# Substitutions at the interface of a nanobody and an actinomycete carrier domain

A methionine on a helical surface, followed closely by a pair of glutamates, distinguishes the binding site on the target, a carrier domain-containing protein from Actinomycetes. The binder is a 113-residue nanobody. All structures and binding effects described here are computed, and none is measured.

Target sequence: MEHTTPDADTADLYGRAVATIADSLAKAMQVDAVTITENSRLFDELGLDSTTVLGLLMTIEEELGMEFDTDDLEQHHFETVGSLAALVREQAGEQAGA

Starting nanobody: QVQLQESGGGLVQAGGSLRLSCAASGNSFSSLGFGWYRQAPGKEREFVAAISSRGRTLYADSVKGRFTISRDNAKNTVYLQMNSLKPEDTAVYYCASLLYGYWGQGTQVTVSS

Predicted structure:
């Protein structure tokens, strides 16, 4: 059985972001990454605090080669893994398309 | 796993300088991001500065231009250079590994007017 690499993730920034977020949080929380999905709620279910959020943002920037515009960050961007991944796609797409 | 120990705190007059150090032990220092946080009596802990594994830095607005975070991967140490200190900088300063949430025990900084 071949291990599936994130080949779809190299062409799909949203999927790569979900995987990066899930892997980072799984390591930090010492759980299996498959238990963290795009619908997982960052604060209510996973219990992230502001220090973990900052570390997560920096990890995303480094792994995906992008930089967040911190002036545009709003609370709804941090509701779920998926909402944060959508922000990554939006801001990285704007940096490339601008 | 990483263990963090802060040092370099003390009493200093306003306008003075201090350098804090955060010594890390354990594996993978060079792959971790780190942050400095502070907590004044009766207040919540607040962000001061952060440095990524690749050296990108972020600062709270209240310390920009006065504080500099840096890292020395060969010594497994993170630094916070604090210049132009003000009485409102008085707090216990904590070093933390970002994301993973390992914290030092803190070092007291007291700035007298």
């Amino acid at each position: 059985m071949e291990h599936t690499t994130p080949d779809a993730d190299t062409a799909d920034l949203y999927g790569r972001a979900v995987a990066t977020i899930a892997d980072s949080l799984a390591k930090a929380m010492q759980v299996d990454a498959v238990t963290i999905t795009e619908n997982s709620r960052l604060f209510d279910e996973l219990g992230l605090d502001s220090t973990t959020v900052l570390g997560l943002l920096m990890t995303i920037e480094e792994e995906l080669g992008m930089e967040f515009d911190t002036d545009d960050l709003e609370q709804h961007h941090f509701e779920t893994v998926g909402s944060l991944a959508a922000l990554v796609r939006e801001q990285a797409g704007e940096q490339a398309g601008a | 796993q990483v263990q963090l120990q802060e040092s370099g705190g003390g009493l200093v007059q306003a306008g003075g300088s201090l350098r804090l150090s955060c010594a890390a032990s354990g594996n993978s220092f060079s792959s971790l991001g780190f942050g400095w946080y502070r907590q004044a009596p009766g207040k919540e802990r607040e962000f001061v500065a952060a440095i990524s594994s690749r050296g990108r830095t972020l600062y709270a607005d209240s310390v920009k231009g006065r504080f500099t975070i840096s890292r020395d991967n060969a010594k497994n140490t993170v630094y916070l250079q604090m210049n132009s200190l003000k009485p409102e900088d008085t707090a216990v300063y904590y070093c933390a590994s970002l994301l993973y949430g390992y914290w030092g025990q803190g070092t007291q900084v007291t700035v007298s007017s």

Numbering is sequential along each chain and follows no antibody scheme. Initially, the nanobody's CDR2 covers target M58 and the acidic E61, E62 and E67. CDR3 lies against target S24, K27, A28, G55 and L56, while the framework meets T51 and L54. Each variant is made from, and compared with, the best design so far, called the parent; all substitutions are in the nanobody.

## 1. L98S

Relative to the parent, L98S greatly weakens the predicted association. This CDR3 leucine only grazes target T51, G55 and M58, yet the serine variant cannot be placed reliably. The leucine may supply nonpolar bulk that supports the loop.

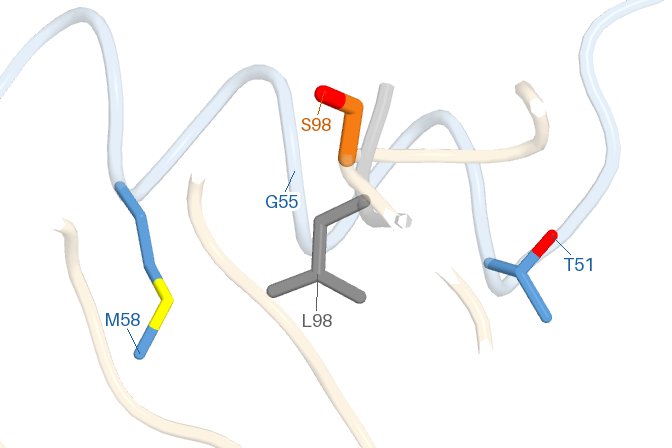
L98S overlaid on the parent's pose near target T51, G55 and M58, with the old side chain gray, the new one orange and target residues blue. Only one of the repeated predictions is pictured each time, with dashes for its possible hydrogen bonds; the text follows the consensus of the predictions, so the two can differ.

## 2. S53H, L58Y and L99V

For S53H, L58Y and L99V together, predicted binding is sharply down. In the parent, S53 hydrogen-bonds to target E62, L58 rests on M58, and L99 fits among S24, A28, G55 and L56. The variant has no dependable bound model, and no single substitution can be blamed.

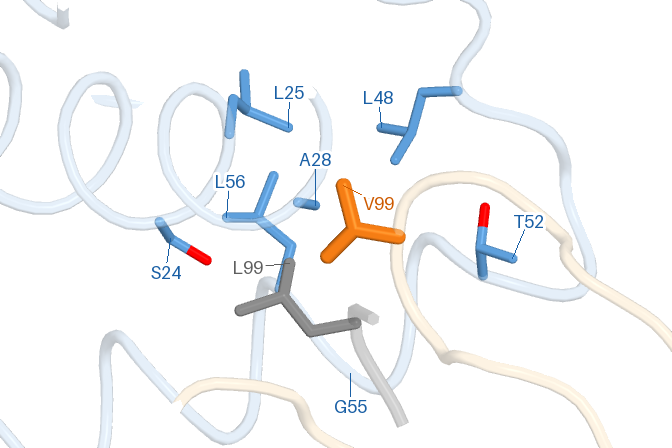
L99V among target residues including S24, A28, G55 and L56.

## 3. R54F

Incorporating R54F is expected to leave affinity about the same, so the parent stays. Both side chains lie against target E62, and nanobody L98 gains contact with T51. A positive charge appears dispensable at this CDR2 position.

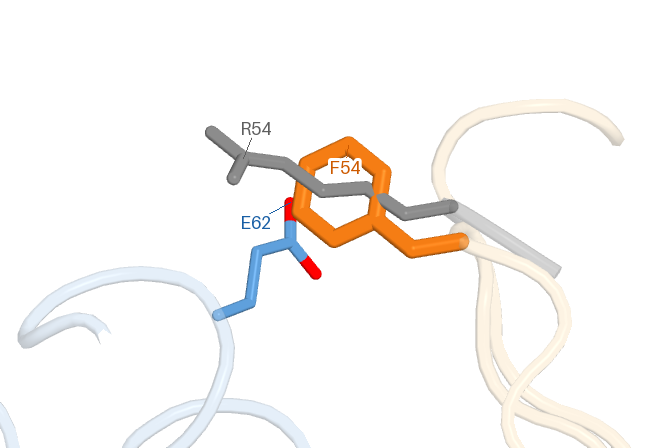
R54F beside target E62.

## 4. S52Y

S52Y is predicted to favor complex formation strongly and is carried forward. The CDR2 serine touches target M58 and hydrogen-bonds to E62. Tyrosine spreads across M58, E61 and E62 and hydrogen-bonds to E61 instead. It plausibly suits this mixed surface because its ring covers nonpolar atoms while its hydroxyl reaches a carboxylate.

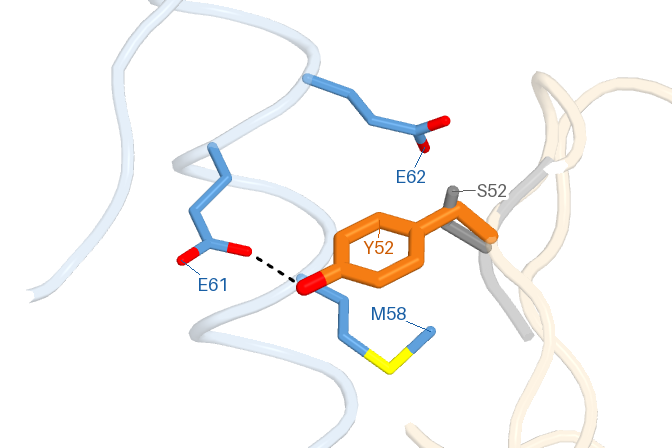
S52Y with target M58, E61 and E62.

## 5. Y100S

With Y100S, the modelled nanobody grips the target far less well. Either CDR3 residue contacts target A28, and nanobody R54 even gains a salt bridge to E62. The contacts do not explain the loss.

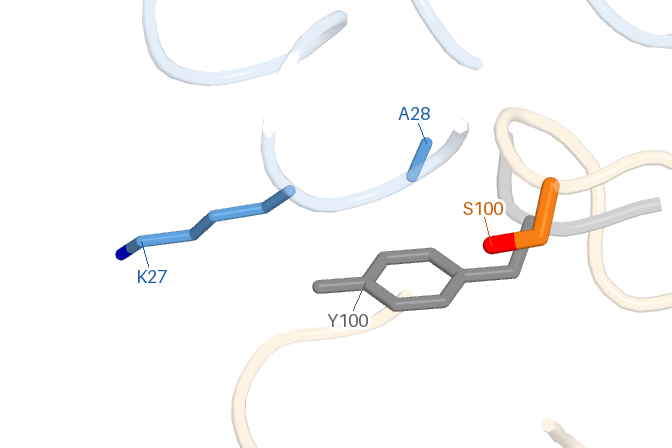
Y100S near target K27 and A28.

## 6. Y52S, S53T and Y100V

The computed consequence of Y52S, S53T and Y100V is a large loss of binding. S52 reverts to its smaller footprint, T53 loses the hydrogen bonding to target E62, and V100 slips away from A28. New backbone hydrogen bonds from nanobody L99 to target T51 and T52 apparently fail to compensate. Removing Y52 probably contributes, although the effects are not separated here.

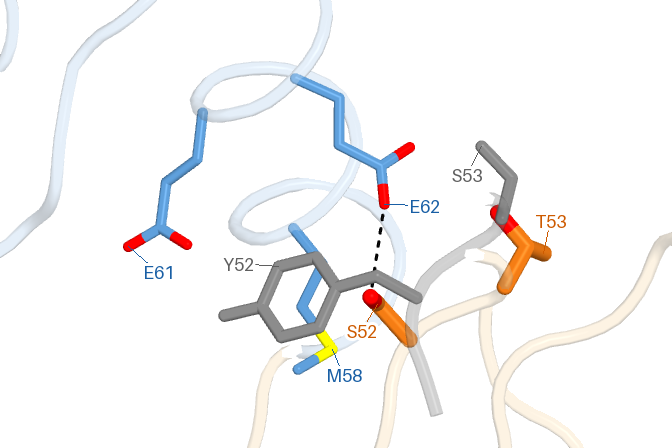
Y52S and S53T with target M58, E61 and E62.

## 7. G33H

Relative to the parent, G33H strengthens the predicted association and is retained. The CDR1 glycine scarcely reaches target M58, whereas histidine contacts G55, M58, T59 and E62 and hydrogen-bonds to the backbone and side chain of T59. Nanobody R54 also gains a salt bridge to E62. The imidazole seems to fill vacant space while finding polar partners.

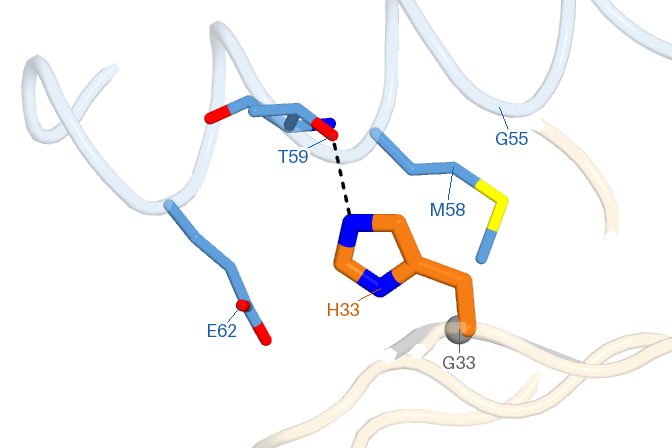
G33H with target G55, M58, T59 and E62.

## 8. Y52S, R54K and Y100F

For Y52S, R54K and Y100F, predicted binding is down. S52 gives up target E61, K54 lacks the arginine's salt bridge to E62, and F100 keeps contact with A28. Nanobody A50 and L98 also lose M58, and H33 loses E62. Thinner coverage of this helix may account for the combined effect.

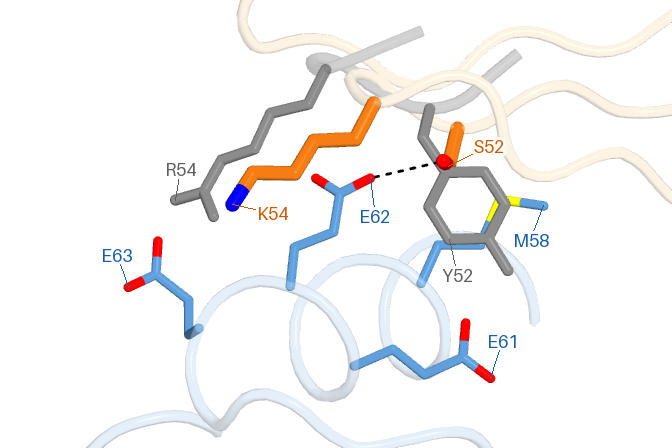
Y52S and R54K with target M58, E61, E62 and E63.

## 9. L99Y

Incorporating L99Y is expected to reduce affinity severely. The CDR3 leucine nestles among target S24, A28, G55 and L56; tyrosine keeps only S24 and adds K27. This largely nonpolar recess probably cannot accommodate a longer, rigid ring.

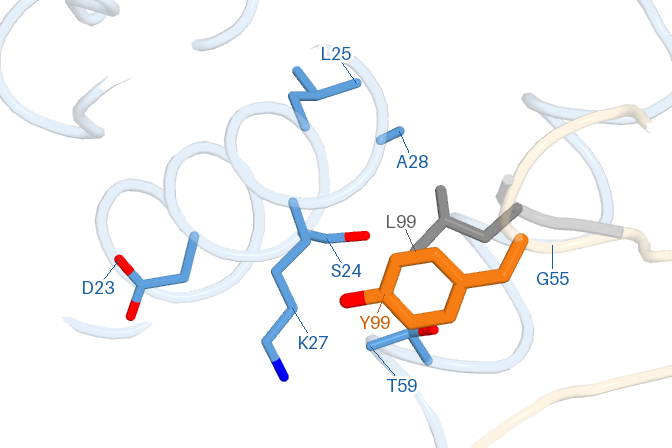
L99Y among target residues including S24, K27, A28 and G55.

## 10. L32I

L32I is predicted to leave complex formation essentially unaffected and is not kept. Neither isomer makes lasting contact with the target from this CDR1 position, consistent with a neutral exchange.

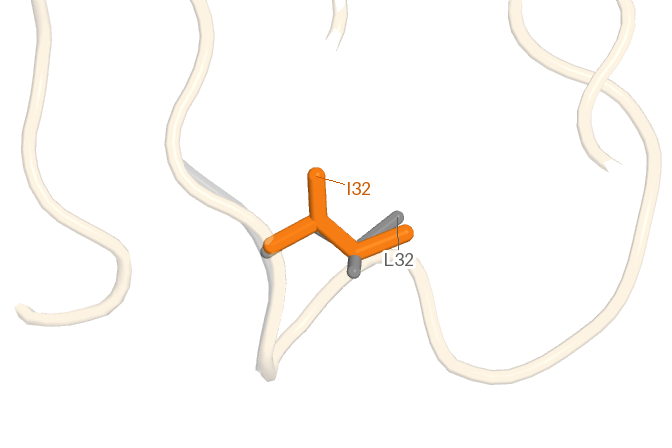
L32I, with no target residue close enough to draw.

## 11. Y52S, S53T and L99T

With Y52S, S53T and L99T, the modelled grip is much weaker. T53 preserves hydrogen bonding to target E62 this time, but S52 loses E61, and the small, polar T99 merely brushes A28. Nanobody H33 and R54 also lose contacts. Both ends of the interface appear to loosen, with each substitution's share unresolved.

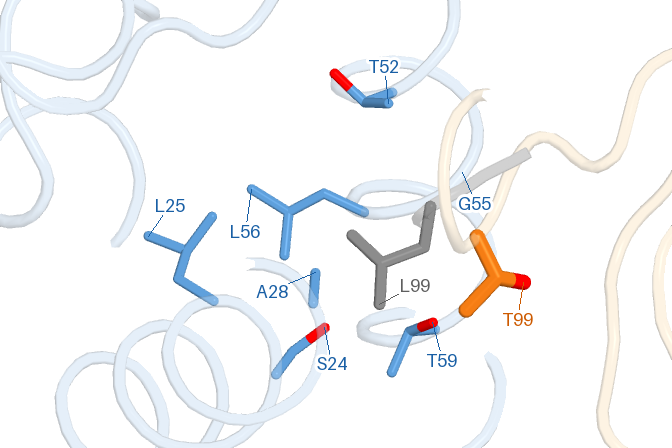
L99T among target residues including S24, A28, G55 and L56.

## 12. R54Q, Y100Q and Y102I

The computed consequence of R54Q, Y100Q and Y102I is a gain in binding, and all three enter the parent. Q54 keeps a backbone hydrogen bond to target E62 but loses the salt bridge, Q100 still meets A28, and position 102 remains without stable contact. Nanobody H33 loses G55. These contacts offer no evident reason for the gain, and no substitution can be credited alone.

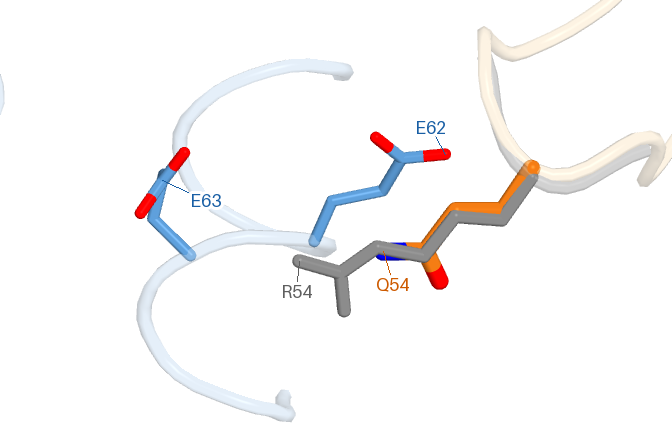
R54Q beside target E62 and E63.

## 13. R56K, L98F and Q100E

Relative to the parent, R56K, L98F and Q100E greatly weaken the predicted association. K56 retains the salt bridge to target E67 but not to E61. F98 adds T51 and G55 to the leucine's contacts with L54 and M58, while nanobody Y37 and A50 lose their contacts with T51 and M58. E100 only skims A28 and T52. Crowding by the ring and added negative charge against an acidic target are both possible causes.

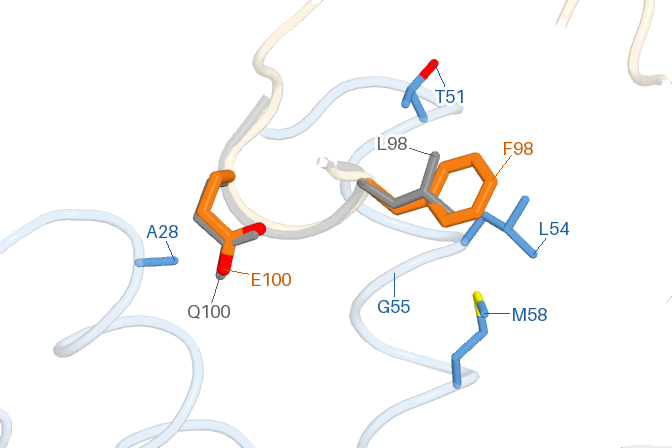
L98F and Q100E with target A28, T51, L54, G55 and M58.

## 14. Y52N, R56N and L98F

For Y52N, R56N and L98F, predicted binding falls steeply. The variant removes the ring over target M58 and the charge facing E61 and E67, and enlarges the residue beside L54. No trustworthy bound arrangement emerges, so its new contacts are unknown.

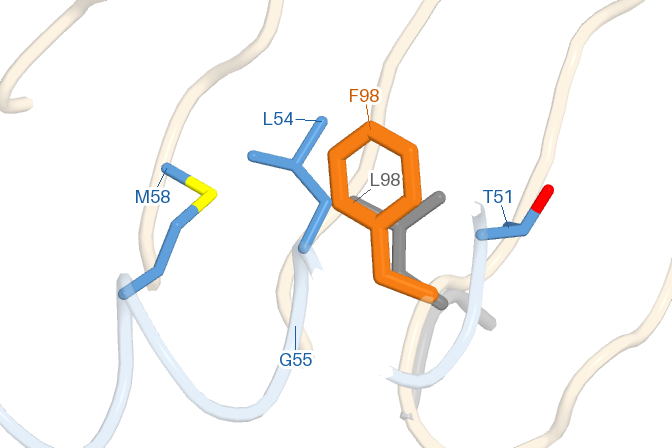
L98F with target T51, L54, G55 and M58.

## 15. R56G

Incorporating R56G is expected to make little difference to affinity, and the parent stands. Glycine abolishes the salt bridges from this CDR2 position to target E61 and E67. They presumably contribute little net energy, as is common when water competes for charged groups.

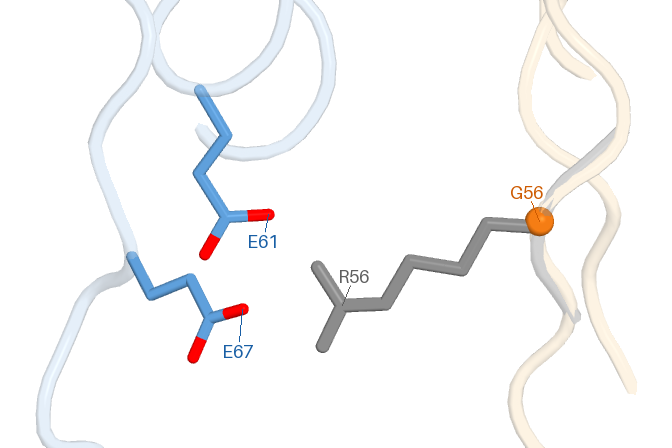
R56G near target E61 and E67.

## 16. Q54H, R56W and G101D

Together, Q54H, R56W and G101D are predicted to disfavor complex formation strongly. H54 keeps the glutamine's contacts with target E62, and W56 trades the salt bridges for a glancing touch on E67. In CDR3, D101 presses on T52, which glycine only brushed, and sits near target D49. Repulsion between the aspartates is plausible, though not tested alone.

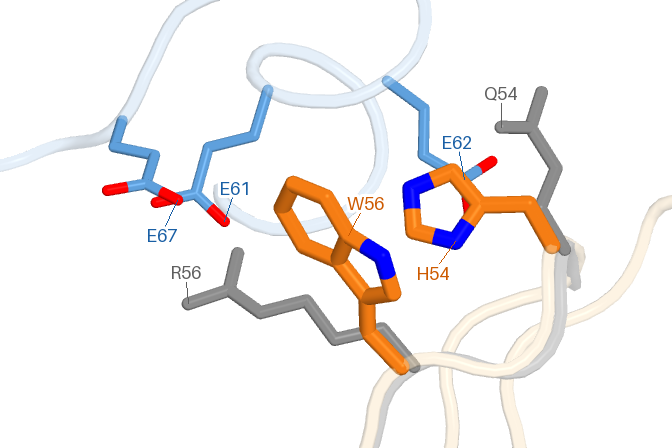
Q54H and R56W with target E61, E62 and E67.

## 17. Y52V

With Y52V, the modelled nanobody holds the target far more weakly. Valine still contacts target M58 and E62 but loses both packing and hydrogen bonding with E61. Like the comparison with serine, this suggests that the tyrosine's reach matters.

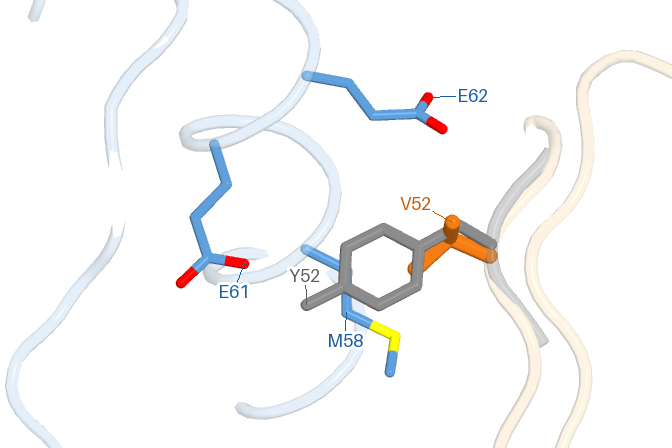
Y52V with target M58, E61 and E62.

## The resulting design and the target's preferences

The best design overall is variant 12, which carries G33H, S52Y, R54Q, Y100Q and Y102I. It is predicted to bind far better than the starting nanobody, and its interface is modelled with confidence.

Final nanobody: QVQLQESGGGLVQAGGSLRLSCAASGNSFSSLHFGWYRQAPGKEREFVAAIYSQGRTLYADSVKGRFTISRDNAKNTVYLQMNSLKPEDTAVYYCASLLQGIWGQGTQVTVSS

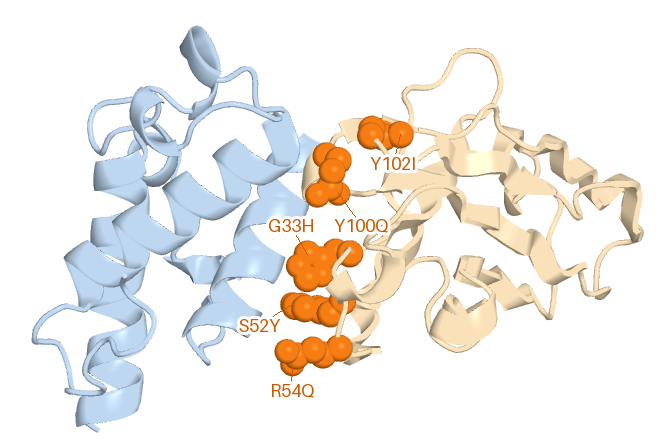
The final complex, with the target pale blue, the nanobody pale orange and the side chains that differ from the start as orange spheres.

The predictions favor covering the helix around target M58 with rings that also form hydrogen bonds: tyrosine at nanobody position 52, reaching E61, and histidine at 33, reaching T59. They also favor leucine at 99, in the recess bounded by target S24, A28, G55 and L56, and leucine at 98, beside L54 and M58. Position 100 is harder to read, since serine fares poorly while glutamine is accepted alongside other substitutions. Despite the acidic surface, positive charges at 54 and 56 appear optional.

The predictions argue against short side chains at 52, serine at 98 or 100, and tyrosine at 99. More tentatively, because the evidence comes only from combined substitutions, they disfavor smaller residues at 99, phenylalanine at 98, and acidic residues at 100 or 101.